Fitting a nanobody to glutathione synthase

The site on this Chryseobacterium glutathione synthase poses a problem of mixed chemistry. Greasy isoleucine and leucine side chains lie beside asparagines, a tyrosine and several charged groups. A binder has to cover the nonpolar patches without burying polar atoms that have no partner.

The target sequence, possibly a single domain of the enzyme: MLNRNFTKAEFILNNENQYQLEFSIKEIGQGSNLTVERKNENGEYETIQAMITRLNDQIFIKWSEPFDGRLIFEK

The starting nanobody: QVQLQESGGGLVQAGGSLRLSCAAAGRTSSIYGMGWFRQAPGKEREFVGTMNFRGGRTYYADSVKGRFIISRDNAKNTVYLQMNSLKPEDTAVYYCAAFAKTSDGERYRRYWGQGTQVTVSS

A model of the two together, with the target as the first chain:
């Protein structure tokens, strides 16, 4: 299992009042085994059920607010 | 494309206030929100807050919530960051960001300003 850390600052506000990250399949694979974890106030990671969508070679992670976290994935 | 220019930075005493402005120019019709980020020397760029122009919803980082207020000039693509009760740890270069939708469905772009320095002395 691989991981990719991200911060609140990497999120982009979309026109549906959600915050999204964009990753290529070259970076994280096809996304069939993707887990999204949010870092809580104590520095611990929790799994969340973020919305995951695809367009072409891109995978989008969407949430109601930006957060520090990581992706857990397999290529 | 979209150009952003921050202004209003400067030196201020701890406990003081400062108001930053960010004016958008260029292809502004595609902008649906704007926000503020900051970067202190040797640190990563930090999220401060955003405003969605549809409905005016704001969201703030916990470190500034209750002290910083984002507002918008309703007639223009201009946003402000009112910074109250400033602390030395608020010292940073403050960057404005604009969020625009591309024509590619779910793709979005973020435009950055050049930054304005805010220094809070104790």
């Amino acid at each position: 299992m691989l991981n990719r850390n991200f911060t609140k600052a990497e999120f982009i506000l979309n026109n549906e009042n959600q915050y999204q990250l964009e990753f290529s399949i070259k970076e994280i694979g096809q996304g069939s085994n993707l887990t999204v974890e949010r870092k809580n106030e104590n520095g611990e990671y929790e799994t969340i059920q973020a919305m995951i969508t695809r367009l072409n070679d891109q995978i989008f992670i969407k949430w109601s607010e930006p957060f520090d976290g990581r992706l857990i994935f397999e290529k | 494309q979209v150009q952003l220019q921050e202004s209003g930075g400067g030196l201020v005493q701890a406990g003081g206030s400062l108001r930053l402005s960010c004016a958008a120019a260029g292809r502004t019709s595609s902008i649906y929100g704007m926000g503020w980020f900051r970067q202190a020397p040797g640190k990563e760029r930090e999220f401060v807050g955003t405003m969605n122009f549809r409905g005016g919803r704001t969201y703030y980082a916990d470190s500034v919530k209750g002290r910083f207020i984002i507002s918008r000039d309703n007639a223009k693509n201009t946003v402000y960051l009112q910074m109250n009760s400033l602390k030395p740890e608020d010292t940073a270069v403050y960057y404005c960001a604009a969020f625009a939708k591309t024509s590619d469905g779910e793709r979005y772009r973020r435009y950055w300003g050049q930054g304005t320095q805010v220094t809070v002395s104790s």

Residues are numbered sequentially along each chain, not by an antibody scheme. Every structure and outcome here is a prediction, and none has been tested at the bench. Each variant is built on, and compared with, the best design so far, called the reference. All changes are in the binder.

Variant 1. N52S and R54K, both in CDR2, are together expected to enhance affinity. Serine keeps the hydrogen bond to target N17, though it covers less of that residue. K54 bonds to the backbone of target N15, where arginine had no lasting partner, and binder R57 picks up a bond to the N17 backbone. The added backbone bonds may explain the gain, but neither change is tested alone. Both carry forward.

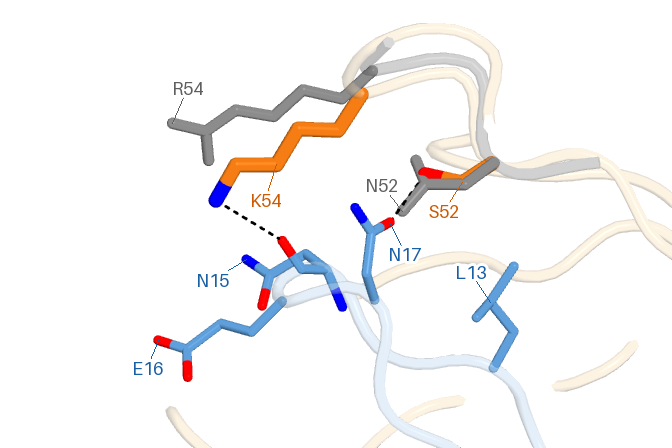
N52S and R54K near target N15 and N17, with old side chains gray, new ones orange and target residues blue. The close-ups each come from a single predicted structure, whose polar contacts are dashed; the description keeps to bonds found in a majority of the models.

Variant 2. With K54P in CDR2 and Y108L in CDR3, the design ranks lower. Proline gives up the bond to the backbone of target N15. Y108 had spread over target I12, N14, N15 and Q20 and hydrogen-bonded to N15, whereas leucine reaches only N14. Binder E106 loses contacts too. Neither new side chain can hydrogen-bond, which probably suits this amide-rich patch poorly.

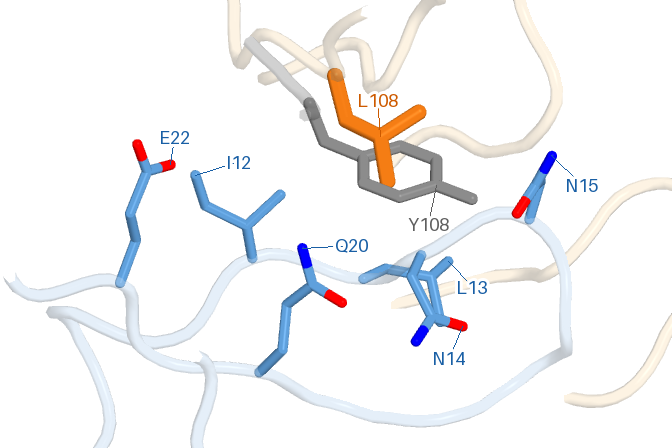
Y108L beside target I12, N14, N15 and Q20.

Variant 3. F99I and R107L, both in CDR3, make the nanobody far less likely to bind, by the model. In the reference, F99 rests against target I12 and L13, and R107 lies along target Q58 and F60. The variant cannot be placed reliably, so its contacts are unknown. Losing either the broad ring or the long charged side chain could be responsible.

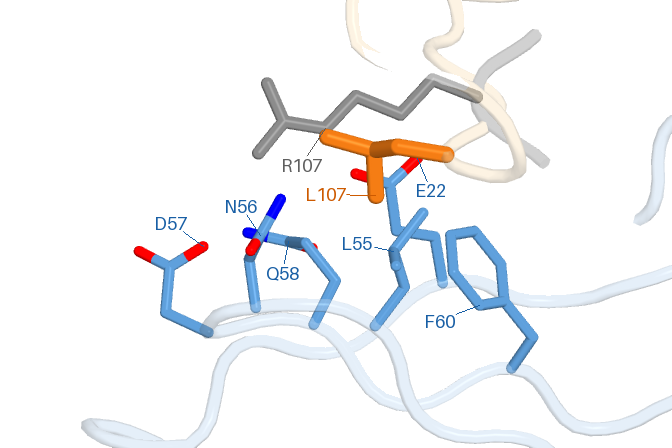
R107L near target E22, Q58 and F60.

Variant 4. The CDR3 pair E106S and R107G ranks much lower. Again there is no dependable bound structure. E106 had formed a salt bridge with target K62 and hydrogen bonds with Q20 and T53, while both old residues touched target F60. Trimming them removes reach and charge, and glycine may also loosen the loop.

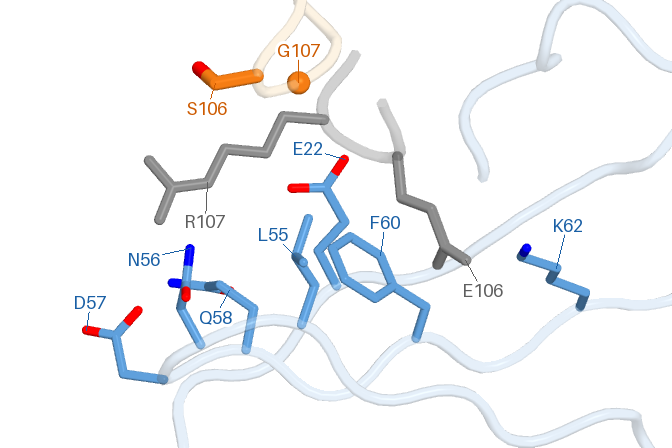
E106S and R107G, laid onto the earlier design's pose, near target E22, Q58, F60 and K62.

Variant 5. K101Y, alone in CDR3, is expected to reduce affinity sharply. The lysine only grazes target N15, yet with tyrosine the model finds no convincing way to dock the nanobody. The contacts do not explain this, though an effect on loop shape is possible.

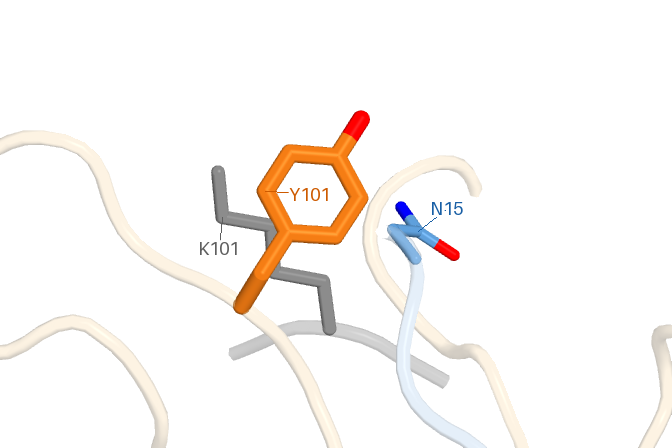
K101Y beside target N15.

Variant 6. Combining M51F and Y59H in CDR2 leaves the ranking about the same. Position 51 hardly reaches target L13 with either side chain. Histidine keeps the tyrosine's contacts with target E65 and P66 and also touches and hydrogen-bonds to Y19, while binder R57 loses its bond to the backbone of target N17. Gains and losses may cancel, and the reference stands.

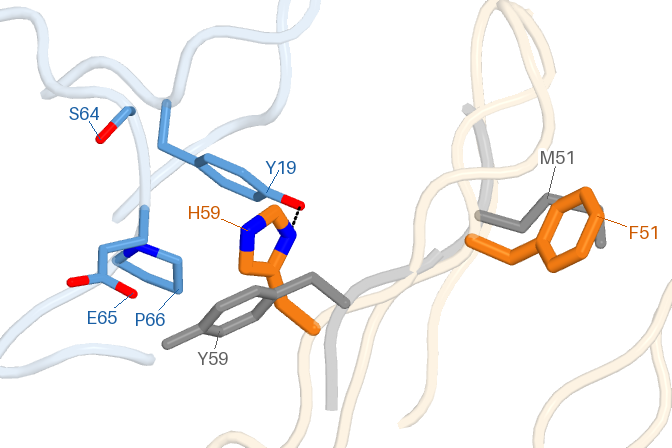
Y59H and M51F, with target Y19, S64, E65 and P66.

Variant 7. Y32N in CDR1 and Y59F in CDR2 yield a design that ranks higher. Y32 met only target N15, but the smaller asparagine settles along L13, N14 and N15. F59 stays against target E65 and P66 and adds Y19, while binder S52 now touches target L13. Closer fit at either site could account for the gain, which comes even though binder E106 lets go of target Q20, T53 and F60. Both changes join the reference.

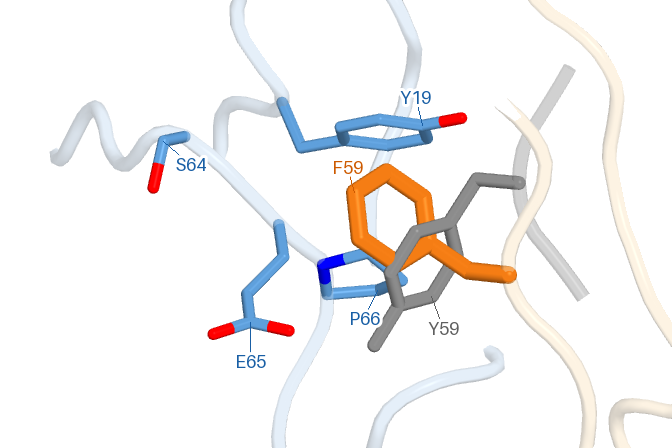
Y59F among target Y19, S64, E65 and P66.

Variant 8. K101Y, now on the updated reference, again ranks lower, though less severely. Tyrosine merely brushes target N15, as lysine did, and binder Y108 gains contact with target Q20. Nothing in these contacts accounts for the loss, but the same change has now cost something in two backgrounds.

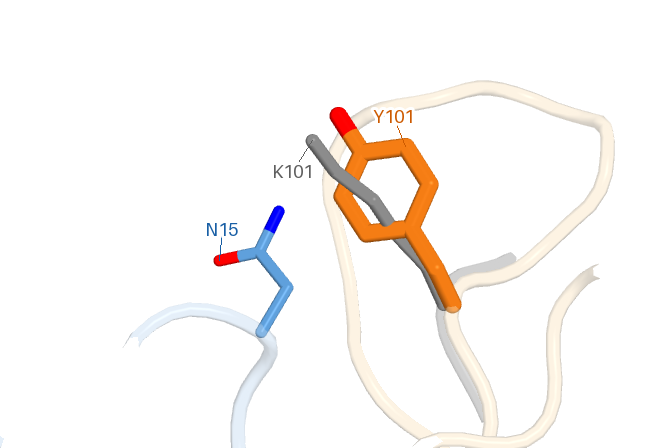
K101Y and target N15 in the updated background.

Variant 9. Pairing F99I with K101I in CDR3 is expected to reduce affinity greatly. No trustworthy complex emerges. The changes remove the ring that covered target I12 and L13 and the lysine at the edge of N15. Branched isoleucine may be a poor stand-in for a flat ring, but F99I has only appeared alongside changes at other sensitive positions.

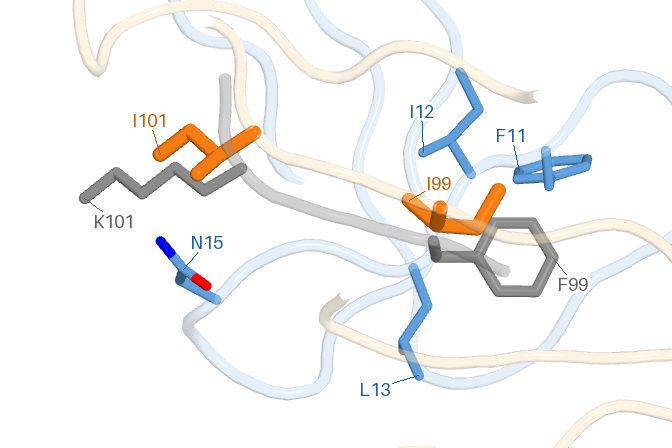
F99I and K101I near target F11, I12, L13 and N15.

Variant 10. By the model, F59R in CDR2 plus Y108S in CDR3 is much less likely to bind. Arginine keeps contact with target Y19 and bonds to the S64 backbone, but leaves E65 and P66. Serine abandons target N14 and N15, bonding to E22 through its own backbone instead. New contacts elsewhere, including a salt bridge from binder E106 to target K62, apparently cannot make up for the two missing rings.

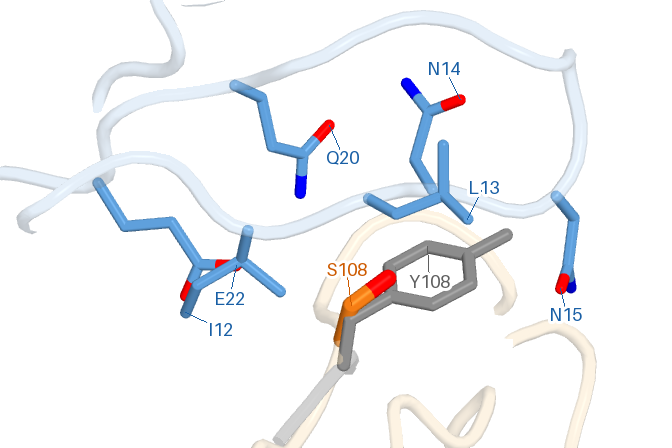
Y108S near target N14, N15, Q20 and E22.

Variant 11. R57Q in CDR2 makes no clear difference to predicted affinity. Arginine was hydrogen-bonded to the backbone of target S64, which glutamine scarcely reaches, and binder S52 slips off target L13. These contacts seem dispensable here. The reference keeps R57.

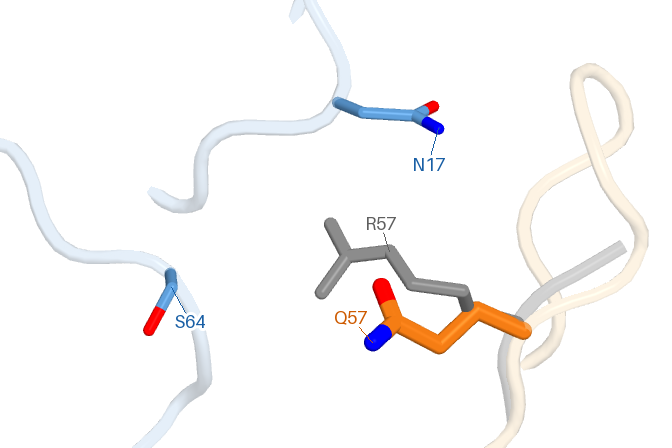
R57Q near target N17 and S64.

Variant 12. The CDR3 change R107K ranks lower. Arginine forms a salt bridge with target E22, whereas lysine only skims E22, Q58 and F60. Binder E106 regains contacts with target Q20, F60 and K62 without rescuing the design. Since the charge is unchanged, arginine's longer reach and flat, multi-donor tip are probably what count.

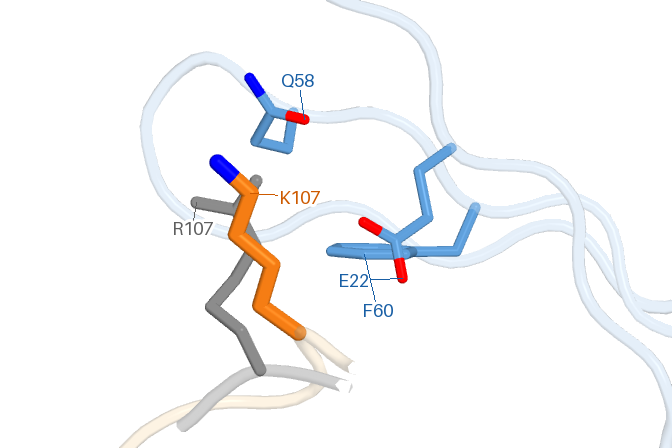
R107K beside target E22, Q58 and F60.

Variant 13. With M51I in CDR2, the ranking is essentially unchanged. Both side chains stay at the fringe of target L13. Binder N32 gains bonds to the target backbone and K54 pairs with target E16, while binder F47, S52 and F59 each lose some packing. The shifts seem to balance, and the change is not kept.

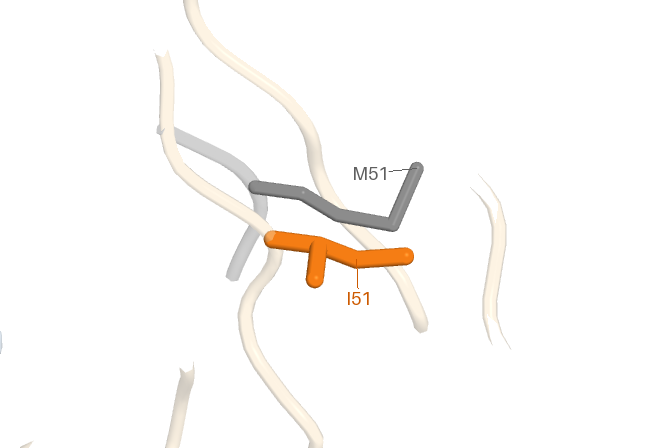
M51I, with no target residue close enough to be drawn.

Variant 14. S52N, which restores the starting residue in CDR2, is expected to enhance affinity. Serine touched target L13 and bonded to N17. Asparagine lies against both and hydrogen-bonds to target Y19, a bond it did not make at the start. Framework residue D62 also gains a salt bridge with target K8, although binder Y108 loses its bond to the N15 backbone. The longer amide seems to fit these altered surroundings better, so variant 1 is no proof that serine is preferred. This becomes the reference.

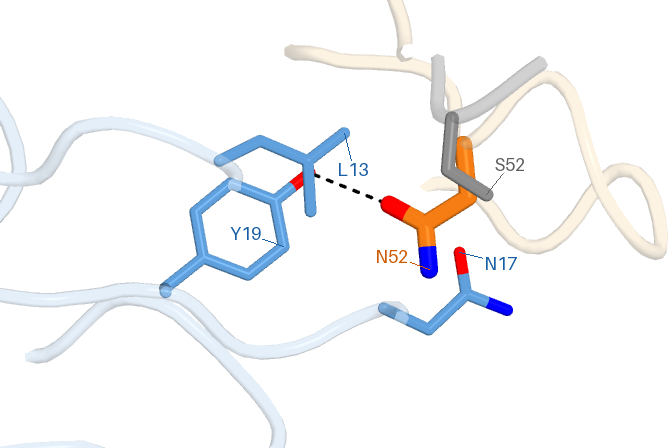
S52N among target L13, N17 and Y19.

Variant 15. N52H in CDR2 with F99Y in CDR3 ranks far lower. Histidine keeps the asparagine's partners and adds packing with target Y19, while tyrosine still covers I12 and L13. Binder D62 loses its salt bridge, and binder N32 and Y108 rearrange their bonds around target N15. These shifts do not clearly explain so large a drop. Crowding at 52 or a hydroxyl against the greasy patch are both plausible causes.

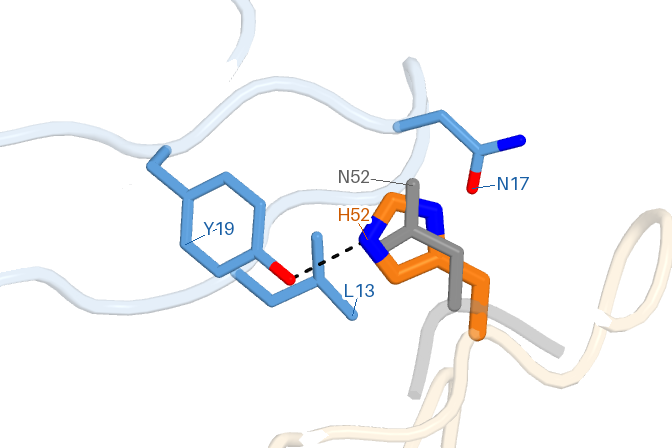
N52H among target L13, N17 and Y19.

Variant 16. R110Y in CDR3 leaves the nanobody less likely to bind, by the model. Like arginine, tyrosine hydrogen-bonds to the backbone of target A9 and F11, and it adds contact with I12. Other contacts are gained too, so the contacts alone do not explain the loss. A positive side chain may simply be the better partner for backbone carbonyls.

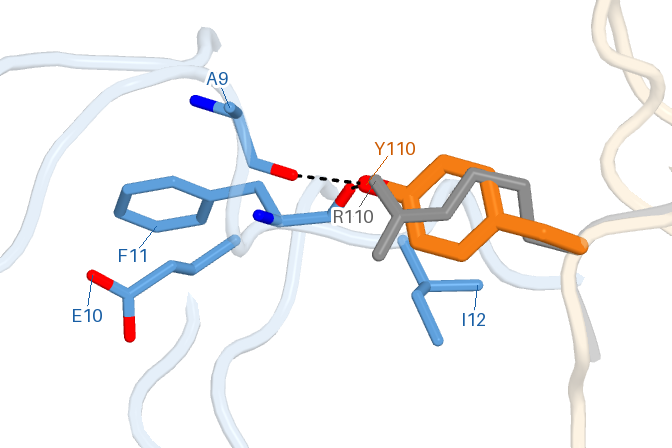
R110Y beside target A9, E10, F11 and I12.

The best design is variant 14, which differs from the start by Y32N, R54K and Y59F. It ranks far higher than the starting nanobody, and its predicted interface is confident.

Its sequence: QVQLQESGGGLVQAGGSLRLSCAAAGRTSSINGMGWFRQAPGKEREFVGTMNFKGGRTFYADSVKGRFIISRDNAKNTVYLQMNSLKPEDTAVYYCAAFAKTSDGERYRRYWGQGTQVTVSS

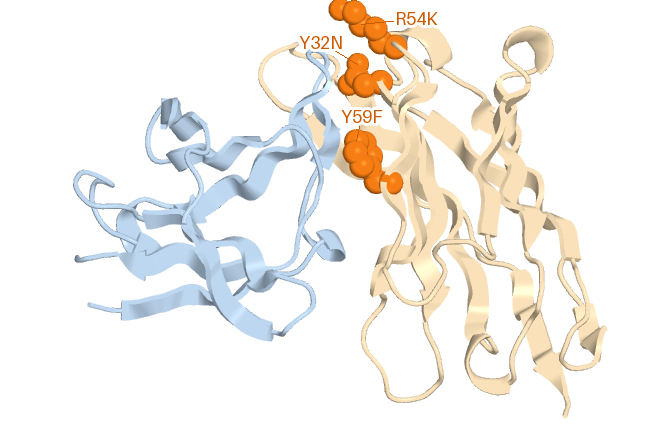
The final complex, with the target pale blue, the binder pale orange and side chains that differ from the start as orange spheres.

The predictions favor rings on the target's nonpolar surfaces. Binder F99 covers target I12 and L13, and F59 spans Y19, E65 and P66, where histidine also appears tolerable. Framework F37 and F47, never varied, meet the region around target A9.

The polar stretch favors side chains that can both pack and hydrogen-bond. Binder Y108 and N32 lie along target N14 and N15, while N52 and T50 bond to target Y19. K54 ends up holding target N17 through its own backbone. The model prefers arginine at 107, facing target E22, and at 110, facing the A9 and F11 backbone. Binder D62 adds a salt bridge with target K8.

Binder positions 51 and 57 show some latitude. The clearest changes to avoid are K101Y, R107K and R110Y, each unfavorable alone. Replacing F99 or Y108, trimming E106 and R107 together, or introducing P54, H52 or R59 also fares poorly in the predictions, though only paired changes support those warnings.